# Mutations in a nanobody designed against an archaeal UPF0033 domain

A tryptophan on one of the target's helices marks the site considered here, amid hydrophobic and charged helical residues and near a Pro-Cys-Pro loop. The target was a UPF0033 domain-containing protein from an uncultured archaeon, and the binder was a 122-residue nanobody (VHH). All structures and outcomes below were computational predictions, not laboratory measurements.

Target sequence: MDSSPSLRPDKVVDARGIPCPGPLLRLIDEFKNLAAGDIISVYSTDEGVKVDCRAWARKSGNEFLGDFEREGYYEVAVKKIAGEM

Starting nanobody sequence: QVQLQESGGGLVQPGGSLRLSCSASGSTSGIVVMGWYRQALGKQRELVANISLGFATRYIDSVKGRFTISRDNAKNMVYLQMNSLKPEDTAVYFCNAIVIVSYEGYRTENYWGQGTQVTVSS

Residues are numbered sequentially along each chain, not by an antibody scheme. Mutations were made in the binder, and each mutant was compared with the parent sequence, meaning the best design up to that point.

## 1. S52Y

S52Y was predicted to be detrimental to binding relative to the parent sequence. The binder's Ser52, in CDR2, had formed a hydrogen bond with the target's Asp52, whereas the mutant could not be docked with confidence. Tyrosine retains a hydroxyl, but on a long, rigid side chain that may not have fitted here.

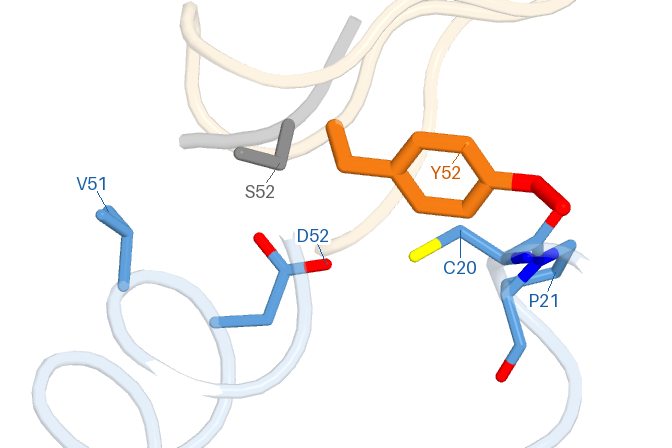
Close-up of S52Y near target Cys20, Pro21, Val51 and Asp52, with the old side chain in gray, the new one in orange and target residues in blue. Each close-up shows one of several predicted models, with close polar atoms joined by dashes; some don't hold up in repeat predictions, and the text doesn't count them.

## 2. V32D and L53Y

The binder with V32D and L53Y underperformed the parent sequence in the prediction. Val32 in CDR1 had made no consistent contact, while Leu53 in CDR2 had rested against the target's Ala55 and Lys59. No reliable binding orientation emerged. Either the new charge or the larger ring could have been responsible.

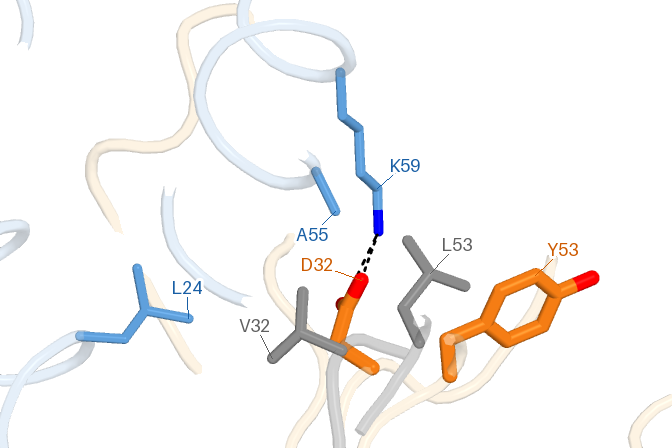
L53Y and V32D, with target Leu24, Ala55 and Lys59.

## 3. G54L

In silico, the affinity of the G54L mutant declined relative to the parent sequence. Gly54 in CDR2 had only grazed the target's Val51, and the mutant's placement was uncertain. Leucine adds bulk and restricts the backbone, either of which might have disturbed the loop.

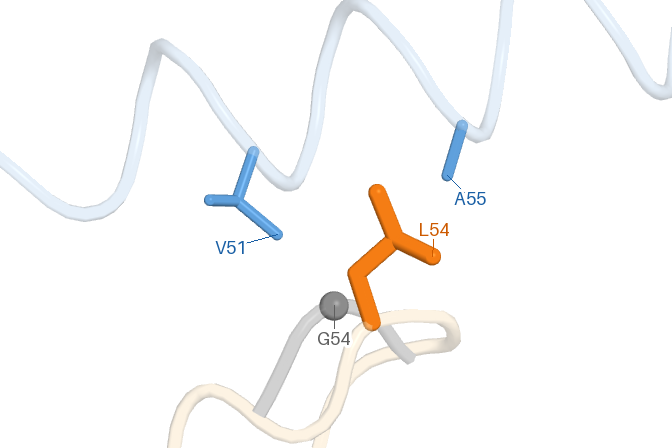
G54L beside target Val51 and Ala55.

## 4. I98M

The I98M mutant was modelled as a weaker binder than the parent sequence. Ile98 in CDR3 had lain against the target's helical Leu25, and with methionine no dependable complex was obtained. Both side chains are hydrophobic, so the stiffer, branched shape of isoleucine may have mattered.

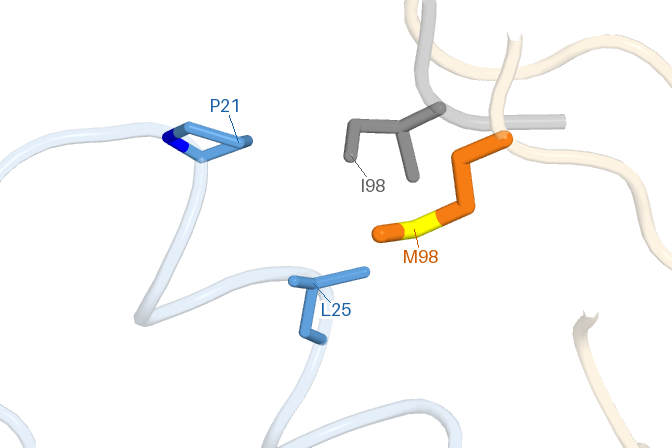
I98M, with target Pro21 and Leu25.

## 5. Y106H

With Y106H included, the binder was expected to fall short of the parent sequence. Tyr106 in CDR3 had reached across the target's Phe31, Lys32, Trp56 and Lys80, but the mutant's position remained unresolved. The smaller, more polar histidine ring was probably a poorer partner for the aromatic residues and lysine stems of this patch.

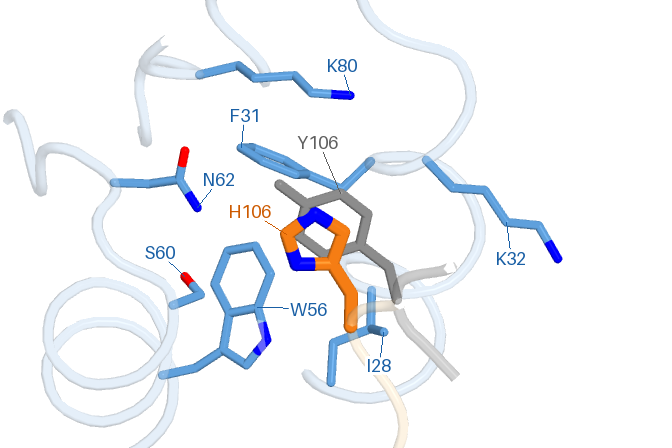
Y106H among target Ile28, Phe31, Lys32, Trp56 and Lys80.

## 6. V33W and R58M

Together, V33W and R58M were computed to impair binding relative to the parent sequence. Val33 in CDR1 had contacted the target's Pro21, and Arg58 in CDR2 had contacted Pro19 in the same loop. The mutant gave no trustworthy arrangement. Tryptophan may have crowded the loop, but its effect could not be separated from the loss of arginine.

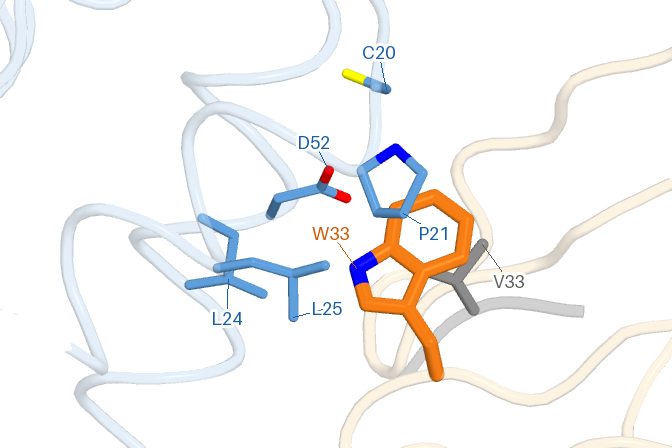
V33W near target Cys20, Pro21, Leu24, Leu25 and Asp52.

## 7. V33L

The binder with V33L was predicted to underperform the parent sequence. This time only the valine facing the target's Pro21 was replaced, and docking was again inconclusive. Leucine is just one carbon larger but branches farther from the backbone, suggesting that this position was sensitive to shape.

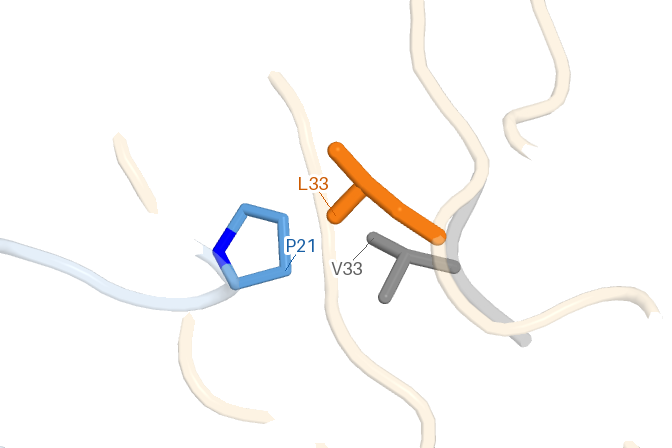
V33L opposite target Pro21.

## 8. T108G

The computed affinity of the T108G mutant fell below that of the parent sequence. Thr108 in CDR3 had leaned on the target's Ile28, and the mutant had no well-defined binding mode. Glycine removed the contacting side chain and may also have loosened the loop.

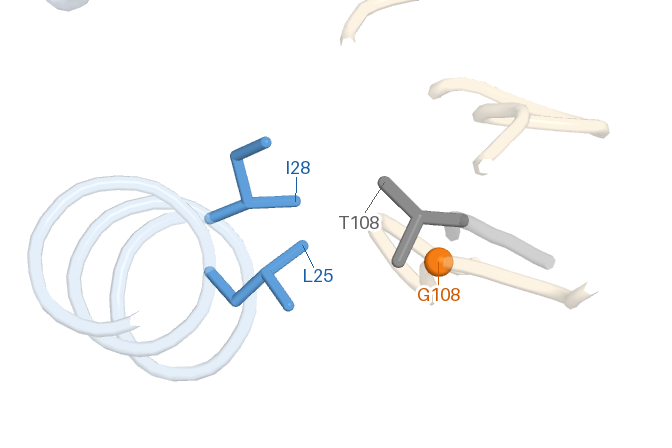
T108G, with target Leu25 and Ile28.

## 9. Y106R

Y106R yielded a weaker predicted binder than the parent sequence. No convincing complex replaced the one in which Tyr106 met the target's Phe31, Lys32, Trp56 and Lys80. Arginine can stack on aromatic rings, but its positive charge was plausibly unwelcome between two lysines.

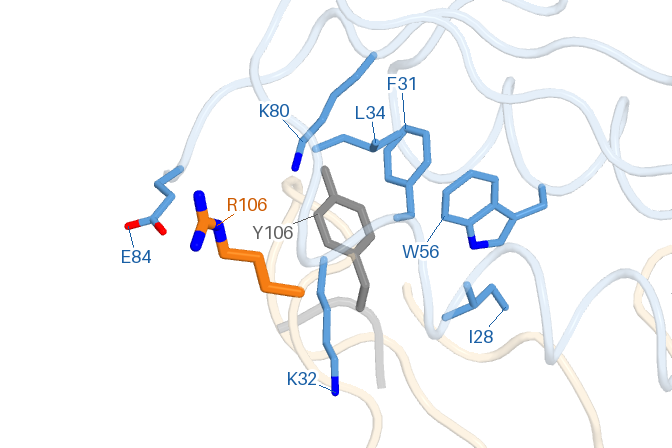
Y106R among target Ile28, Phe31, Lys32, Trp56 and Lys80.

## 10. S52G

With S52G in place, the binder was expected to outbind the parent sequence by a wide margin. The serine's hydrogen bond to the target's Asp52 gave way to a faint glycine contact. Elsewhere, the binder's Leu53 gained contact with Trp56 and its Ala56 with Gly48, while Tyr106 lost contact with Lys80.

Removing the hydroxyl may have let CDR2 settle more favorably against the helix, outweighing the lost hydrogen bond. S52G was carried forward into the parent sequence.

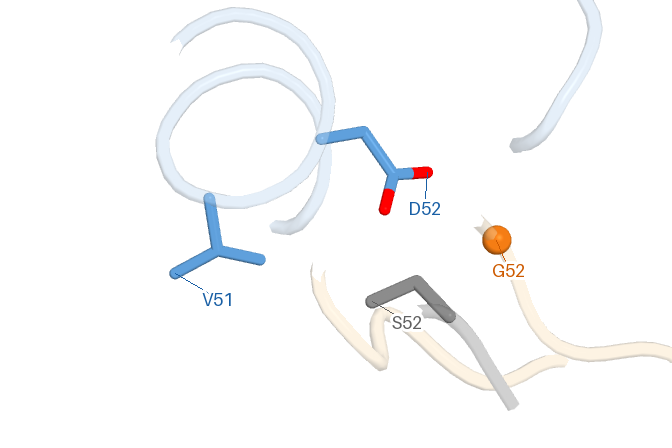
S52G beside target Val51 and Asp52.

## 11. G105D

G105D was predicted to benefit binding relative to the parent sequence. At this CDR3 position, both glycine and aspartate only brushed the target's Lys32, so the contacts did not explain the gain. A negative charge near the lysine might have helped, although no salt bridge was seen. G105D was retained.

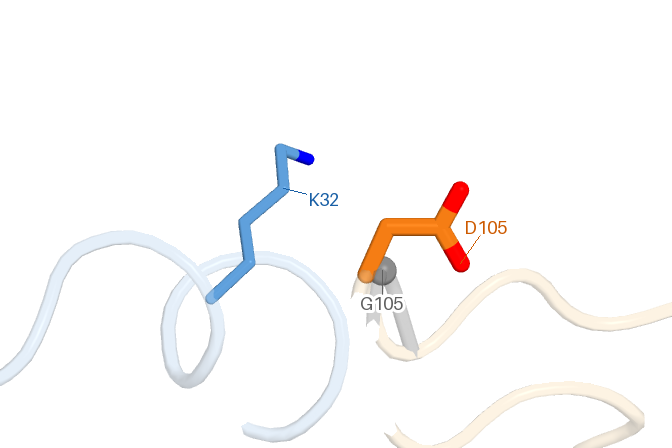
G105D near target Lys32.

## 12. L53I and F55G

The binder with L53I and F55G outbound the parent sequence in the model. Ile53 kept the leucine's contacts with the target's Ala55, Trp56 and Lys59 and added one with Asp52. Gly55 preserved the backbone hydrogen bond that Phe55 had made to Asp52, an interaction needing no side chain.

Isoleucine may have fitted the helix better, or glycine may have eased the CDR2 turn, and neither was tested alone. Both joined the parent sequence.

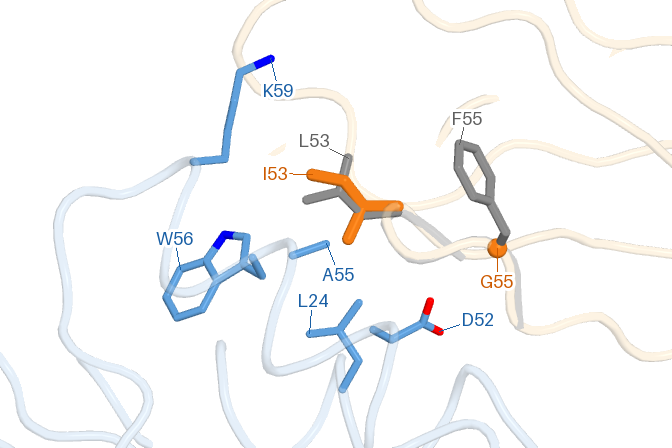
L53I and F55G, with target Leu24, Asp52, Ala55, Trp56 and Lys59.

## 13. N50Y and G55P

In silico, the affinity of the N50Y and G55P double mutant dropped far below that of the parent sequence. In CDR2, Asn50 had contacted the target's Pro21, and the Gly55 backbone had hydrogen-bonded to Asp52. The mutant could not be placed reliably. Proline has no amide hydrogen to offer a carboxylate, and tyrosine could have crowded Pro21, so either might account for the loss.

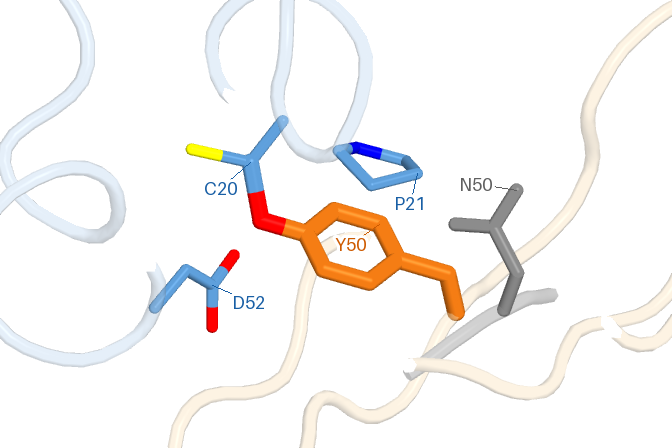
N50Y near target Cys20, Pro21 and Asp52.

## 14. I100Y

The I100Y mutant was modelled as a much weaker binder than the parent sequence. Ile100 in CDR3 had touched both Ile28 and Trp56 of the target, whereas tyrosine touched only Ile28. The binder's Tyr106 also lost Ile28 and regained Lys80. This rearrangement suggested that the large ring displaced its neighbor in the hydrophobic patch.

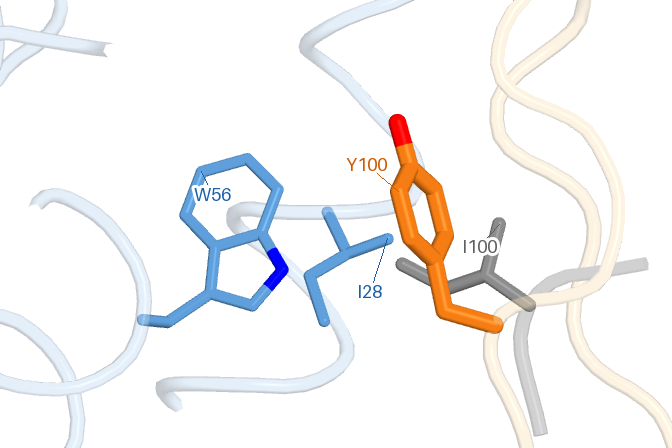
I100Y, with target Ile28 and Trp56.

## 15. E104I and Y106M

With E104I and Y106M included, the binder was expected to track the parent sequence closely. At CDR3 position 104, isoleucine made only glancing contact with the target's Lys32, as glutamate had. Met106 reproduced the tyrosine's contacts with Ile28, Phe31, Lys32 and Trp56. A long nonpolar side chain thus appeared able to replace the ring, although offsetting effects of the two mutations could not be excluded. Neither was kept.

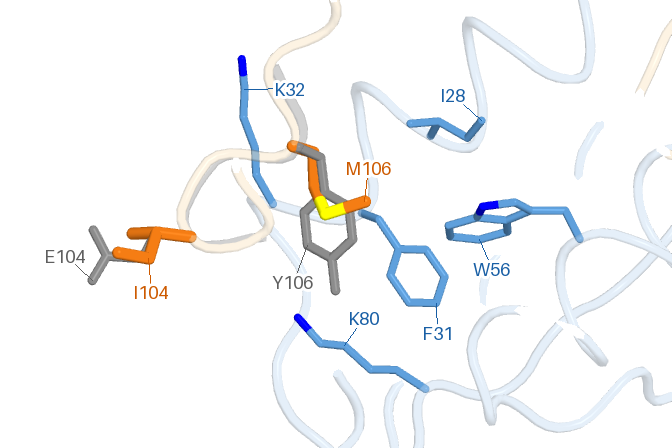
Y106M and E104I, with target Ile28, Phe31, Lys32, Trp56 and Lys80.

## 16. I100V

I100V was predicted to be roughly neutral for binding, and the parent sequence stayed unchanged. The shorter valine still met the target's Ile28 but no longer reached Trp56. Tyrosine at this position had lost the same contact, so its large penalty more likely arose from bulk or polarity than from that loss alone.

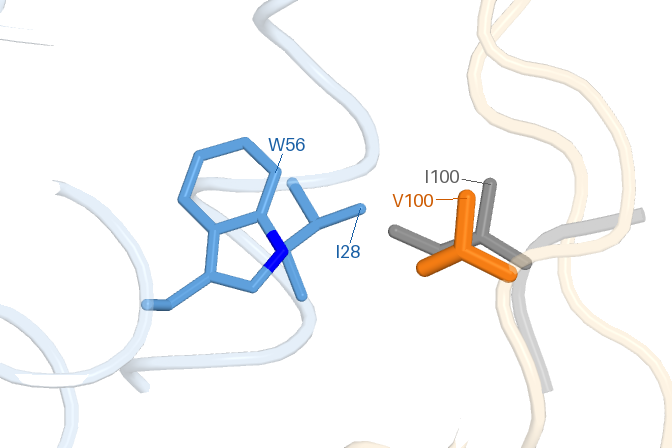
I100V, with target Ile28 and Trp56.

## 17. G52V

The binder with G52V approximately matched the parent sequence in the prediction and was not adopted. Where glycine had scarcely met the target's Asp52, valine contacted both Asp52 and Pro21. In exchange, the binder's Asn50 lost Pro21 and its Ala56 lost Cys20, and these changes may have cancelled out.

Since valine was tolerated, the earlier gain from S52G was perhaps due less to small size than to removal of the serine hydroxyl, though the surrounding sequence had changed in the meantime.

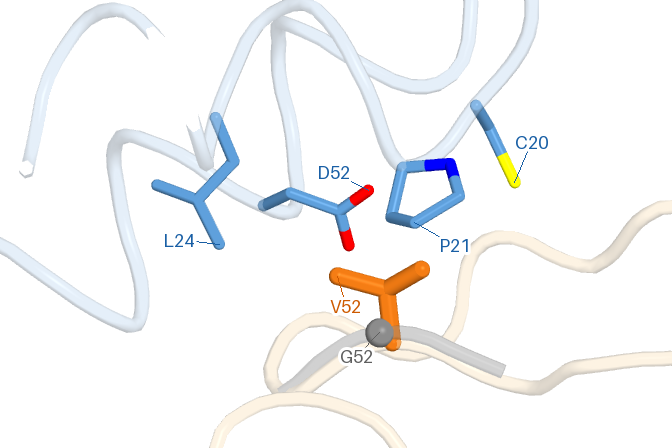
G52V near target Cys20, Pro21, Leu24 and Asp52.

## 18. Y106G

The computed affinity of the Y106G mutant declined sharply relative to the parent sequence. Tyrosine had covered the target's Ile28, Phe31, Lys32 and Trp56, whereas glycine only skimmed Ile28 and Lys32 and reached neither aromatic residue. Alongside the histidine, arginine and methionine mutants, this pointed to a need for substantial nonpolar surface at this position.

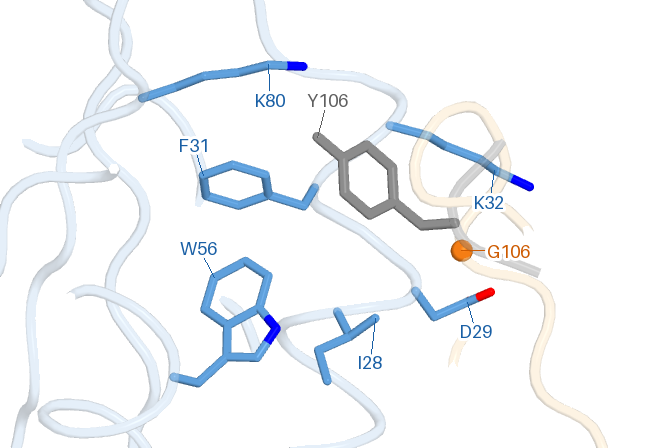
Y106G among target Ile28, Phe31, Lys32 and Trp56.

## 19. V33L

Introduced into the updated parent sequence, V33L again gave a weaker predicted binder. Leucine kept the valine's contact with the target's Pro21, but the binder's Asn50 lost Pro21 and its Ala56 lost Cys20. The longer side chain may have nudged the target loop away from CDR2. G52V had shed the same contacts without a net penalty, but it had also added contacts of its own.

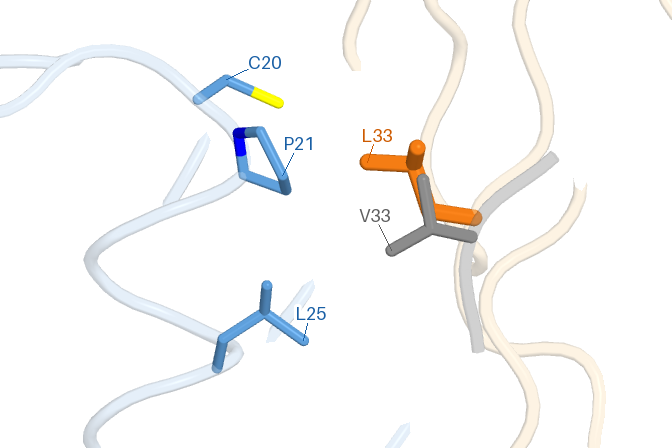
V33L near target Cys20, Pro21 and Leu25.

## The best design and the preferences of the site

The best design was the mutant from section 12, carrying S52G, L53I, F55G and G105D. It was predicted to bind far better than the starting nanobody, and its interface was modelled with confidence.

Final nanobody sequence: QVQLQESGGGLVQPGGSLRLSCSASGSTSGIVVMGWYRQALGKQRELVANIGIGGATRYIDSVKGRFTISRDNAKNMVYLQMNSLKPEDTAVYFCNAIVIVSYEDYRTENYWGQGTQVTVSS

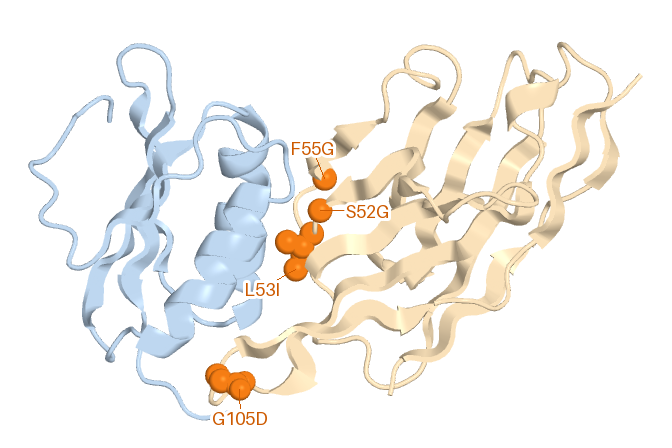
The whole final complex, with the target in pale blue, the binder in pale orange and side chains that differ from the start as orange spheres.

At the target's Asp52, the predictions favored a CDR2 turn that offered its backbone, with Gly54, Gly55 and Ala56 all hydrogen-bonding to this residue. Binder position 52 did best with glycine or valine, and Ile53 lay along the target's Asp52, Ala55, Trp56 and Lys59. Tyrosine at position 52 and leucine at 54 were disfavored, as were the double mutants containing Tyr53 or Pro55.

On the patch formed by the target's Ile28, Phe31, Lys32 and Trp56, the predictions favored a large, mostly nonpolar residue at binder position 106. Tyrosine served, and apparently methionine, but histidine, arginine and glycine did not. Position 100 suited isoleucine or valine rather than tyrosine, and aspartate was preferred to glycine at 105, near Lys32. In the starting design, Ile98 against Leu25 was preferred to methionine, and Thr108 to glycine.

At the target's Pro19-Cys20-Pro21 loop, the binder's Val33, Asn50, Ala56 and Arg58 made the contacts, and even the modest step from valine to leucine at position 33 was disfavored. Overall, the predictions favored backbone hydrogen bonds to the target's Asp52, compact branched side chains against its helices and loop, and one large hydrophobic side chain reaching Phe31 and Trp56, without added bulk in between.